# Nanobody variants against Mini-ribonuclease 3

A tyrosine on a helix of Mini-ribonuclease 3, a protein from Erysipelotrichales, is the landmark of the mostly helical site examined here. The binder is a nanobody with three variable loops, CDR1 to CDR3.

Target sequence: MRPELINASVLAYLGDSIFEVLVRDYLVKESGFVKPNDLQREAVKYVSASSHAAFMHDMLDEEFFSADEVGTYKRGRNTKGSKNESLDHMHSTGFEAVIGTLYLEENFDRIKVIFERYKQYINNK

Starting nanobody: EVQLVESGGGLVQPGGSLRLSCAASGRTYLILSLAWYRQAPGKGRELVAGINFLGDTEYADSVKGRFTISRDNAKNTLYLQMNSLRPEDTAVYYCVAGMLKPLITLSVAEEDMDYWGQGTLVTVSS

The predicted pose of the binder on its target:
């Protein structure tokens, strides 16, 4: 698949699903939580639009992402959503578009690097 | 939908080696995890080895150090290299795939596998 020819909101749709799978797998294996309600509450901390937006803000400042990834993030961030879409949701869509793009490119090593940094970021709070 | 076709089974002597292949076709970009399961005559199915799209692997204790799971994403092909084969490895070996779907982890547990191949017979005998 050629992600540059795919609508960025579709890339974000895929990236949202892939990222949630990563979070749930991590929490089931590593968190120590065993009850479904506890796992769901913990997952929300990782998949919320505000968490995605905070991560993107700080990682862009650190120049963590490549030029191609920043371009993809901007395509996703700039997609037209509802008129009431929050700034956090726009940034989250950008982040998810990066993940969806990397998945379609089969760049799973880079997804793994991003997810490890993301876990570190969330857990240092 | 995904189709899985195994190959490479056969008769081999104890201590020998065999490599199984599994060709995947269809909506392969939705595959999150792949695994080999086996079923000996009169026994239940058991996990042999699994791999997810990130490259994380797991192995049954009975095959650790002897079997290696790997995949070639460009060819949509899963492999199982089986070394130091024993008579108890005799079974029908199945290639299985877990798909992207709501409320799933990267599990290779039997209940989370969505597509099963037809199987290939491996016989380890003198």
């Amino acid at each position: 698949m050629r992600p540059e020819l795919i609508n960025a909101s579709v890339l974000a749709y895929l990236g949202d699903s892939i990222f949630e799978v990563l979070v749930r797998d991590y929490l089931v294996k590593e968190s120590g939580f065993v009850k479904p309600n506890d796992l769901q509450r913990e997952a929300v901390k990782y998949v919320s639009a505000s968490s995605h937006a905070a991560f993107m803000h700080d990682m862009l400042d650190e120049e963590f992402f490549s030029a191609d990834e920043v371009g993809t993030y901007k395509r996703g961030r700039n997609t037209k959503g509802s008129k009431n879409e929050s700034l956090d949701h726009m940034h989250s869509t950008g982040f998810e578009a990066v993940i969806g793009t990397l998945y379609l490119e089969e760049n799973f090593d880079r997804i793994k690097v991003i997810f490890e940094r993301y876990k570190q970021y969330i857990n240092n709070k | 939908e995904v189709q899985l076709v195994e190959s490479g089974g056969g008769l081999v002597q104890p201590g020998g080696s065999l490599r199984l292949s599994c060709a995947a076709s269809g909506r392969t970009y939705l595959i999150l995890s792949l695994a080999w399961y086996r079923q000996a005559p009169g026994k239940g199915r058991e996990l042999v080895a699994g791999i997810n799209f990130l490259g994380d692997t797991e192995y049954a204790d009975s095959v650790k150090g002897r079997f290696t799971i790997s995949r070639d994403n460009a060819k949509n092909t899963l492999y199982l290299q089986m070394n130091s084969l024993r008579p108890e490895d005799t079974a029908v070996y199945y290639c299985v795939a877990g798909m992207l779907k709501p409320l799933i982890t990267l599990s290779v547990a039997e209940e989370d596998m969505d597509y099963w191949g037809q199987g290939t017979l491996v016989t380890v005998s003198s």

Every structure and every verdict on binding below comes from computation, not from experiment. Each trial makes one or more swaps in the baseline, the best design so far, and is compared with it. Residues are numbered sequentially along each chain, not by an antibody scheme.

## The three loops and the target's helices

Trial 1: with I31V/L103G in place, the target is predicted to be engaged better than by the starting design. The start has no reliable placement on the target, whereas this variant does. V31 in CDR1 just grazes target Y103, and G103 in CDR3 makes no lasting contact. Both swaps remove bulk, which may relieve crowding, but neither can be credited alone. The pair enters the baseline.

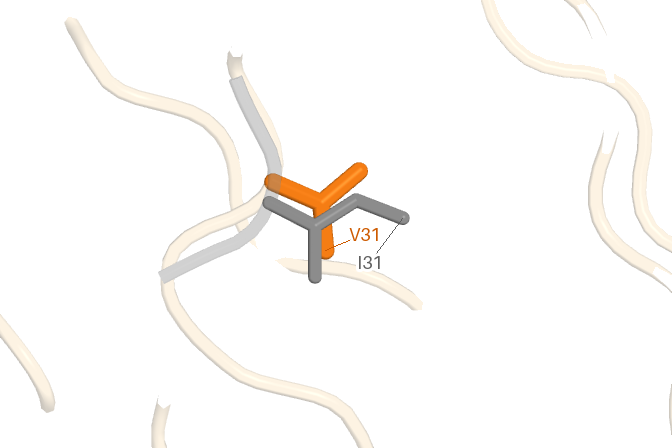
Binder swap I31V, with no target residue near enough to draw; close-ups show the old side chain in gray, the new one in orange and target residues in blue. In every panel, a dashed line is a polar contact in that particular model; only those that persist from model to model count as bonds in the text.

Trial 2: the computed read on F53Y/I104N is probably a large loss in affinity. In the baseline, F53 in CDR2 rests against target Y103 and F108, while I104 in CDR3 only brushes target V21 and R24. The variant has no dependable pose. An added hydroxyl may be unwelcome among those aromatic rings, though the asparagine could also be responsible. The baseline stays.

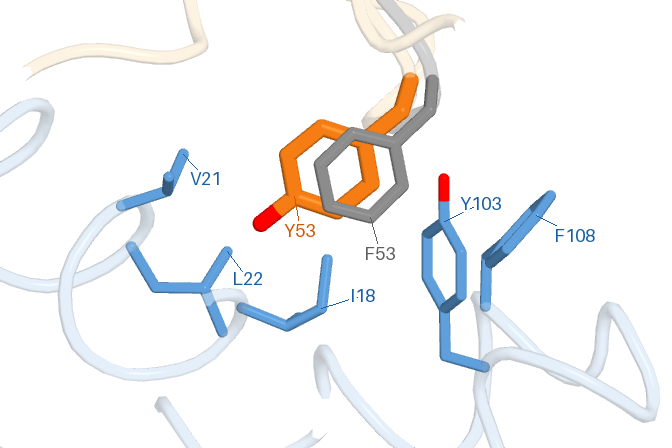
F53Y laid onto the earlier design's pose, with target I18, V21, L22, Y103 and F108.

Trial 3 is L106R, and the predicted outcome is a large loss of affinity. L106 in CDR3 lies against target V21 and D25, and with arginine there the nanobody cannot be placed reliably. Arginine could in principle pair with the aspartate, so the result suggests that a compact nonpolar fit beside the valine matters more than an opposite charge. L106 is kept.

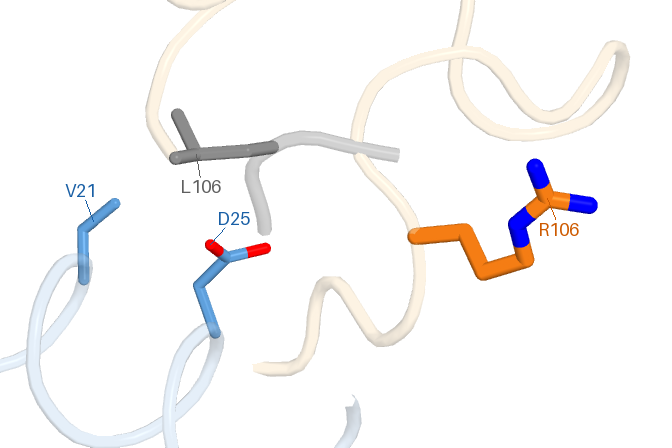
L106R laid onto the earlier design's pose, with target V21 and D25.

Trial 4: with L54W/I104L, modelled binding weakens sharply. L54 in CDR2 contacts target L22 and K112, and its backbone hydrogen-bonds to that lysine. I104 has only its light touch on target V21 and R24. No convincing complex emerges for the variant. Tryptophan may be too large for the leucine's space, but the paired swaps leave the cause open. Neither is carried forward.

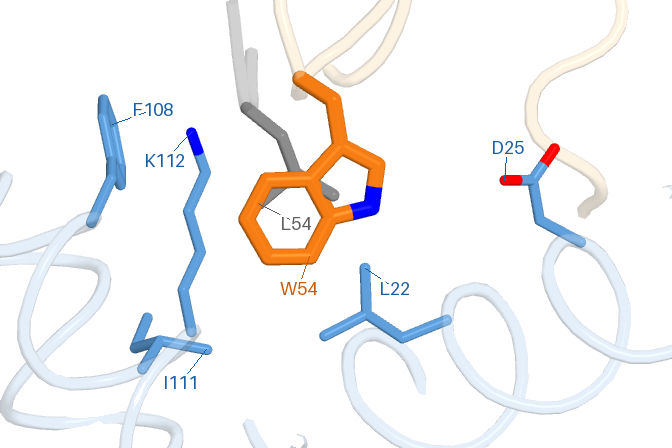
L54W with target L22, D25, F108, I111 and K112.

Trial 5: with F53Y/I104Q in place, the target is expected to be engaged far worse than by the baseline. The pose that sets F53 against target Y103 and F108 gives way to an uncertain one. Tyrosine is common to this trial and trial 2, but both also put a polar amide at binder position 104, so neither isolates it. The baseline is unchanged.

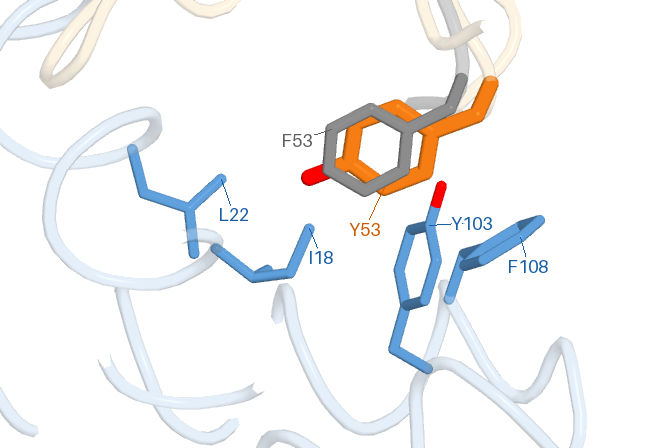
F53Y overlaid on the earlier design's pose, with target I18, L22, Y103 and F108.

## CDR1, the aromatic patch and target V21

Trial 6: the computed read on Y29D is probably a gain in affinity. Y29 in CDR1 leans on target M1 and makes a backbone hydrogen bond to target Y103. Aspartate gives up the methionine contact and keeps the bond, so the ring appears dispensable. Over in CDR3, L106 gains a backbone hydrogen bond to target D25, which may reflect a better seating of the whole nanobody. D29 joins the baseline.

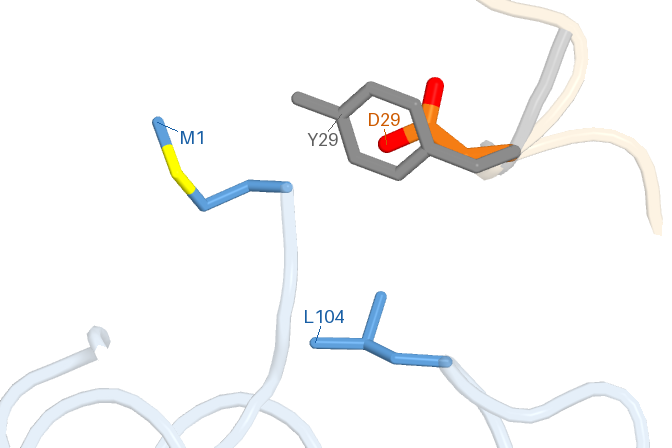
Y29D with target M1 and L104.

Trial 7 is F53T, and the predicted outcome is a steep loss of affinity. In the current baseline, F53 nestles among target L22, Y103 and F108. The threonine variant has no trustworthy placement. A short, partly polar side chain probably cannot span this hydrophobic patch as the ring does. F53 stays.

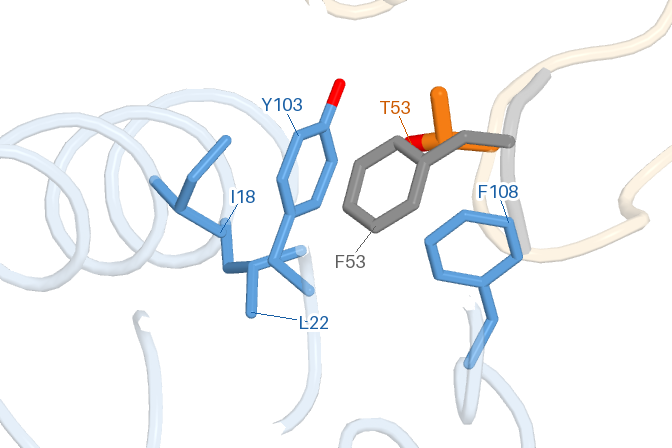
F53T laid onto the earlier design's pose, with target I18, L22, Y103 and F108.

Trial 8: with F53V, predicted binding weakens greatly. The ring that meets target L22, Y103 and F108 is again removed, and again no firm pose results. Valine is about the size of threonine but fully nonpolar, so hydrophobicity alone seems insufficient without phenylalanine's reach and flat face. The swap is dropped.

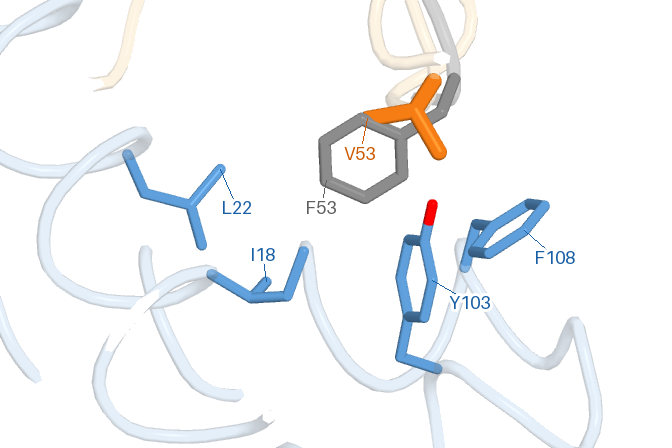
F53V laid onto the earlier design's pose, with target I18, L22, Y103 and F108.

Trial 9: with L106M in place, the target is predicted to be engaged worse than by the baseline. Methionine still lies against target V21 and D25, but the backbone hydrogen bond to D25 disappears. Staying nonpolar costs less than arginine does in trial 3, yet the flexible, unbranched chain may position the loop less precisely than leucine. L106 remains.

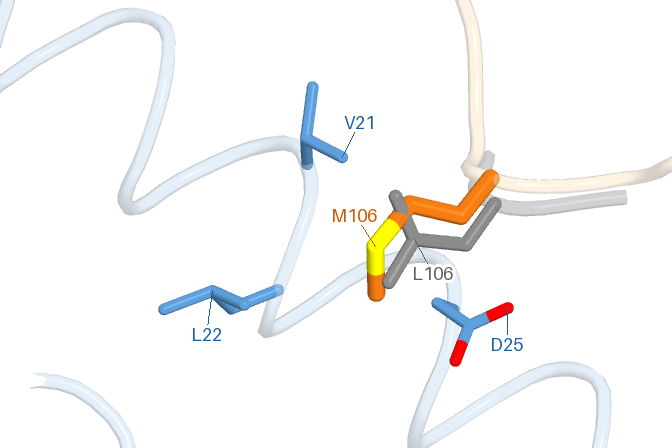
L106M with target V21, L22 and D25.

Trial 10: the computed read on L32F is probably a large loss in affinity. L32 in CDR1 fits against target V21 and Y103, and the phenylalanine variant finds no settled pose. Both side chains are hydrophobic, which points to size or shape: a rigid ring may not fit where leucine does. L32 is kept.

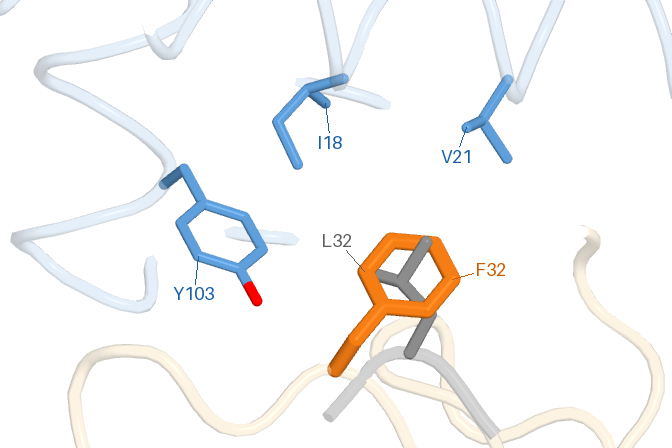
L32F with target I18, V21 and Y103.

Trial 11 is D29E, and the predicted outcome is no real change in affinity. Glutamate keeps the backbone hydrogen bond to target Y103, consistent with a contact that depends little on side-chain length. Elsewhere, binder L54 gains packing and a backbone hydrogen bond with target K112. Meanwhile, binder D56 loses its salt bridge to that lysine and binder L106 its backbone bond to target D25. These changes may roughly cancel, and D29 stays.

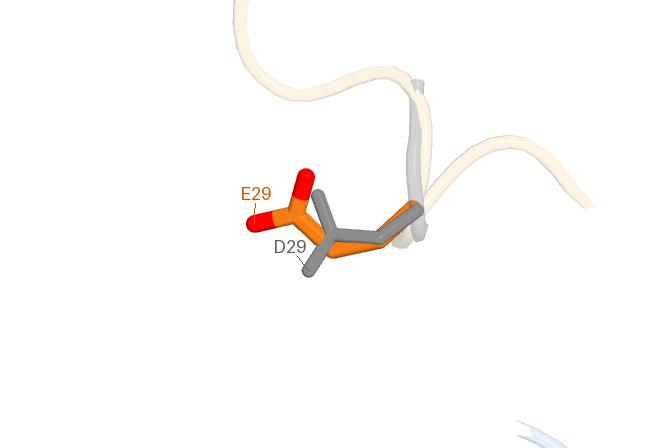
D29E, with no target residue near enough to draw.

## CDR3 along the helix from target L14 to D25

Trial 12: with I104G, modelled binding improves greatly. Isoleucine only skims target V21 and R24, whereas glycine makes a backbone hydrogen bond to R24. Glycine has no side chain and can adopt backbone angles closed to isoleucine, which probably lets the loop approach the arginine. G104 joins the baseline.

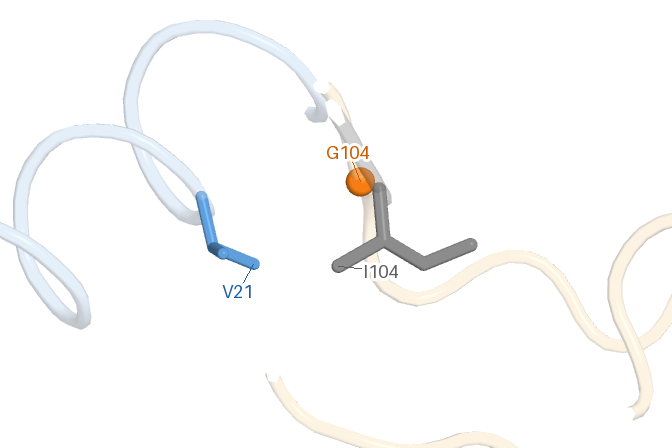
I104G with target V21.

Trial 13: with L100V in place, the target is expected to be engaged far worse than by the baseline. L100 covers target S17 and I18, while valine contacts target L14 instead.

The effects spread across the interface. Binder V31, L54 and G103 gain backbone hydrogen bonds to target Y103, K112 and R24, respectively. However, binder D56 loses its salt bridge to target K112, and target R24 loses its bond to binder G104 and its packing with binder T105. The shorter side chain seems to shift the nanobody into a poorer fit that the new bonds do not offset. L100 stays.

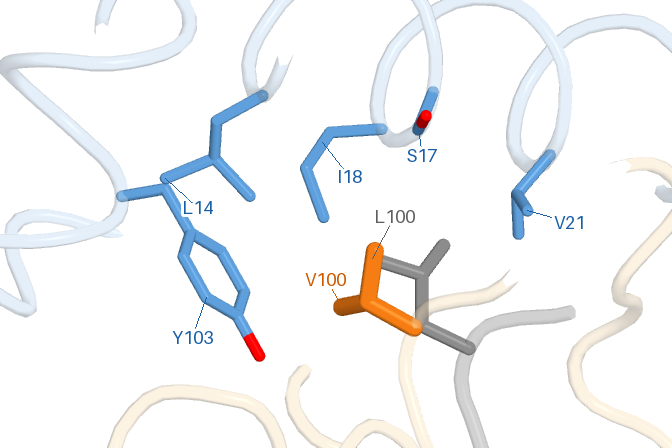
L100V with target L14, S17, I18, V21 and Y103.

Trial 14: the computed read on L100I is probably a loss in affinity. Isoleucine holds on to target I18 but loses target S17. Like valine, it branches next to the backbone, a shape that may suit this spot less well than leucine's. Its extra carbon could explain the milder loss. The baseline keeps leucine.

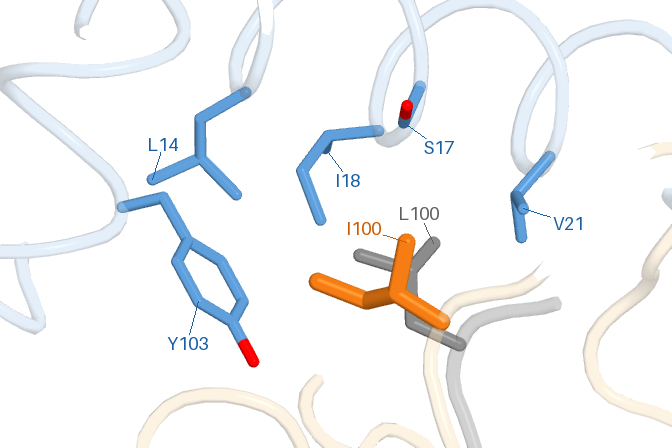
L100I with target L14, S17, I18, V21 and Y103.

Trial 15 is T105H, and the predicted outcome is a large loss of affinity. T105 sits against target R24 and D25. Histidine retains only the arginine contact, and neighbouring binder L106 loses its backbone hydrogen bond to target D25. The bulkier ring may push this stretch of the loop off the helix. T105 remains.

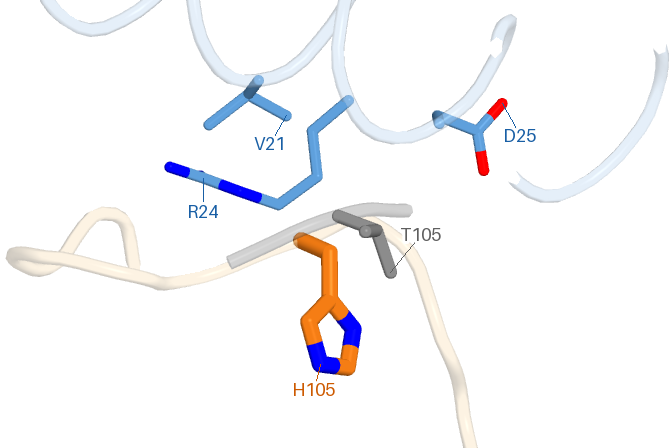
T105H with target V21, R24 and D25.

Trial 16: with T105G, predicted binding weakens sharply. Threonine's packing against target R24 and D25 vanishes, and glycine forms no stable contact in its place. The flanking backbone hydrogen bonds go too, from binder G104 to target R24 and from binder L106 to target D25. Threonine probably braces the segment, which would explain why glycine helps next door but not here. The swap is dropped.

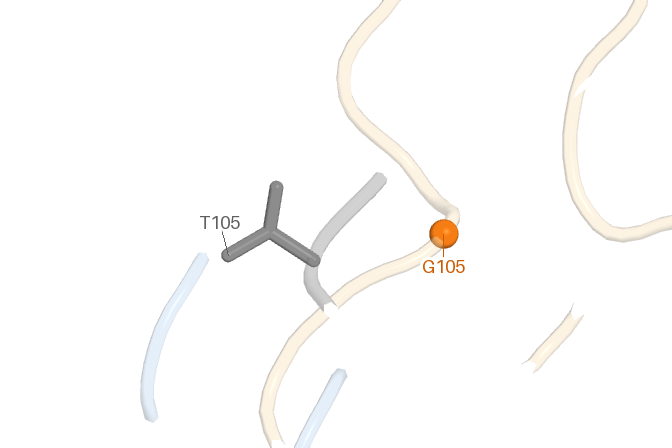
T105G with the old binder laid onto the new pose and no target residue near enough to draw.

Trial 17: with L32W/T105N in place, the target is predicted to be engaged far worse than by the baseline. L32 ordinarily meets target V21 and Y103, and T105 meets target R24 and D25, but this variant cannot be positioned with confidence. Both positions are sensitive to single swaps in earlier trials, so either or both could be responsible. The baseline stands.

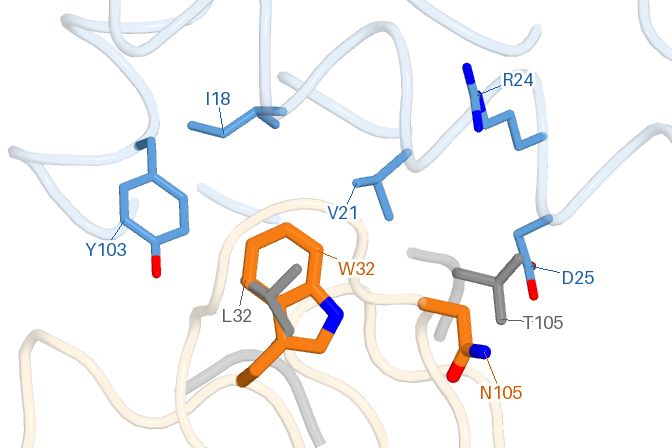
L32W/T105N with target I18, V21, R24, D25 and Y103.

## The whole interface

The best design overall comes from trial 12 and carries Y29D/I31V/L103G/I104G. It is predicted to bind far better than the start, and its interface is modelled with confidence.

Final nanobody: EVQLVESGGGLVQPGGSLRLSCAASGRTDLVLSLAWYRQAPGKGRELVAGINFLGDTEYADSVKGRFTISRDNAKNTLYLQMNSLRPEDTAVYYCVAGMLKPGGTLSVAEEDMDYWGQGTLVTVSS

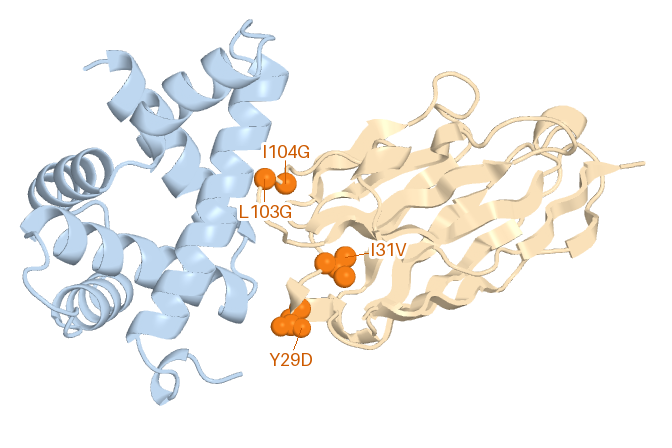
The final complex, with the target in pale blue, the binder in pale orange and the side chains that differ from the start as orange spheres.

The predictions favor closely fitted hydrophobic side chains against the target's helices. The binder's F53 covers target L22, Y103 and F108. Leucine is preferred at binder position 32 against target V21 and Y103, at 100 against target S17 and I18, and at 106 against target V21 and D25. Binder L54 adds contact with target F108 and binder D56 a salt bridge to target K112, though neither is tested alone.

They also favor residues that allow backbone hydrogen bonds to form. In CDR3, that means glycine at 104 and threonine at 105, with G104 bonding to target R24 and L106 to target D25. In CDR1, aspartate and glutamate at 29 serve about equally, each keeping the backbone bond to target Y103.

The predictions argue against small side chains at binder position 53, an aromatic ring at 32, valine or isoleucine at 100, histidine or glycine at 105, and arginine or methionine at 106. On this surface, exchanging one nonpolar shape for another can be enough to weaken predicted binding.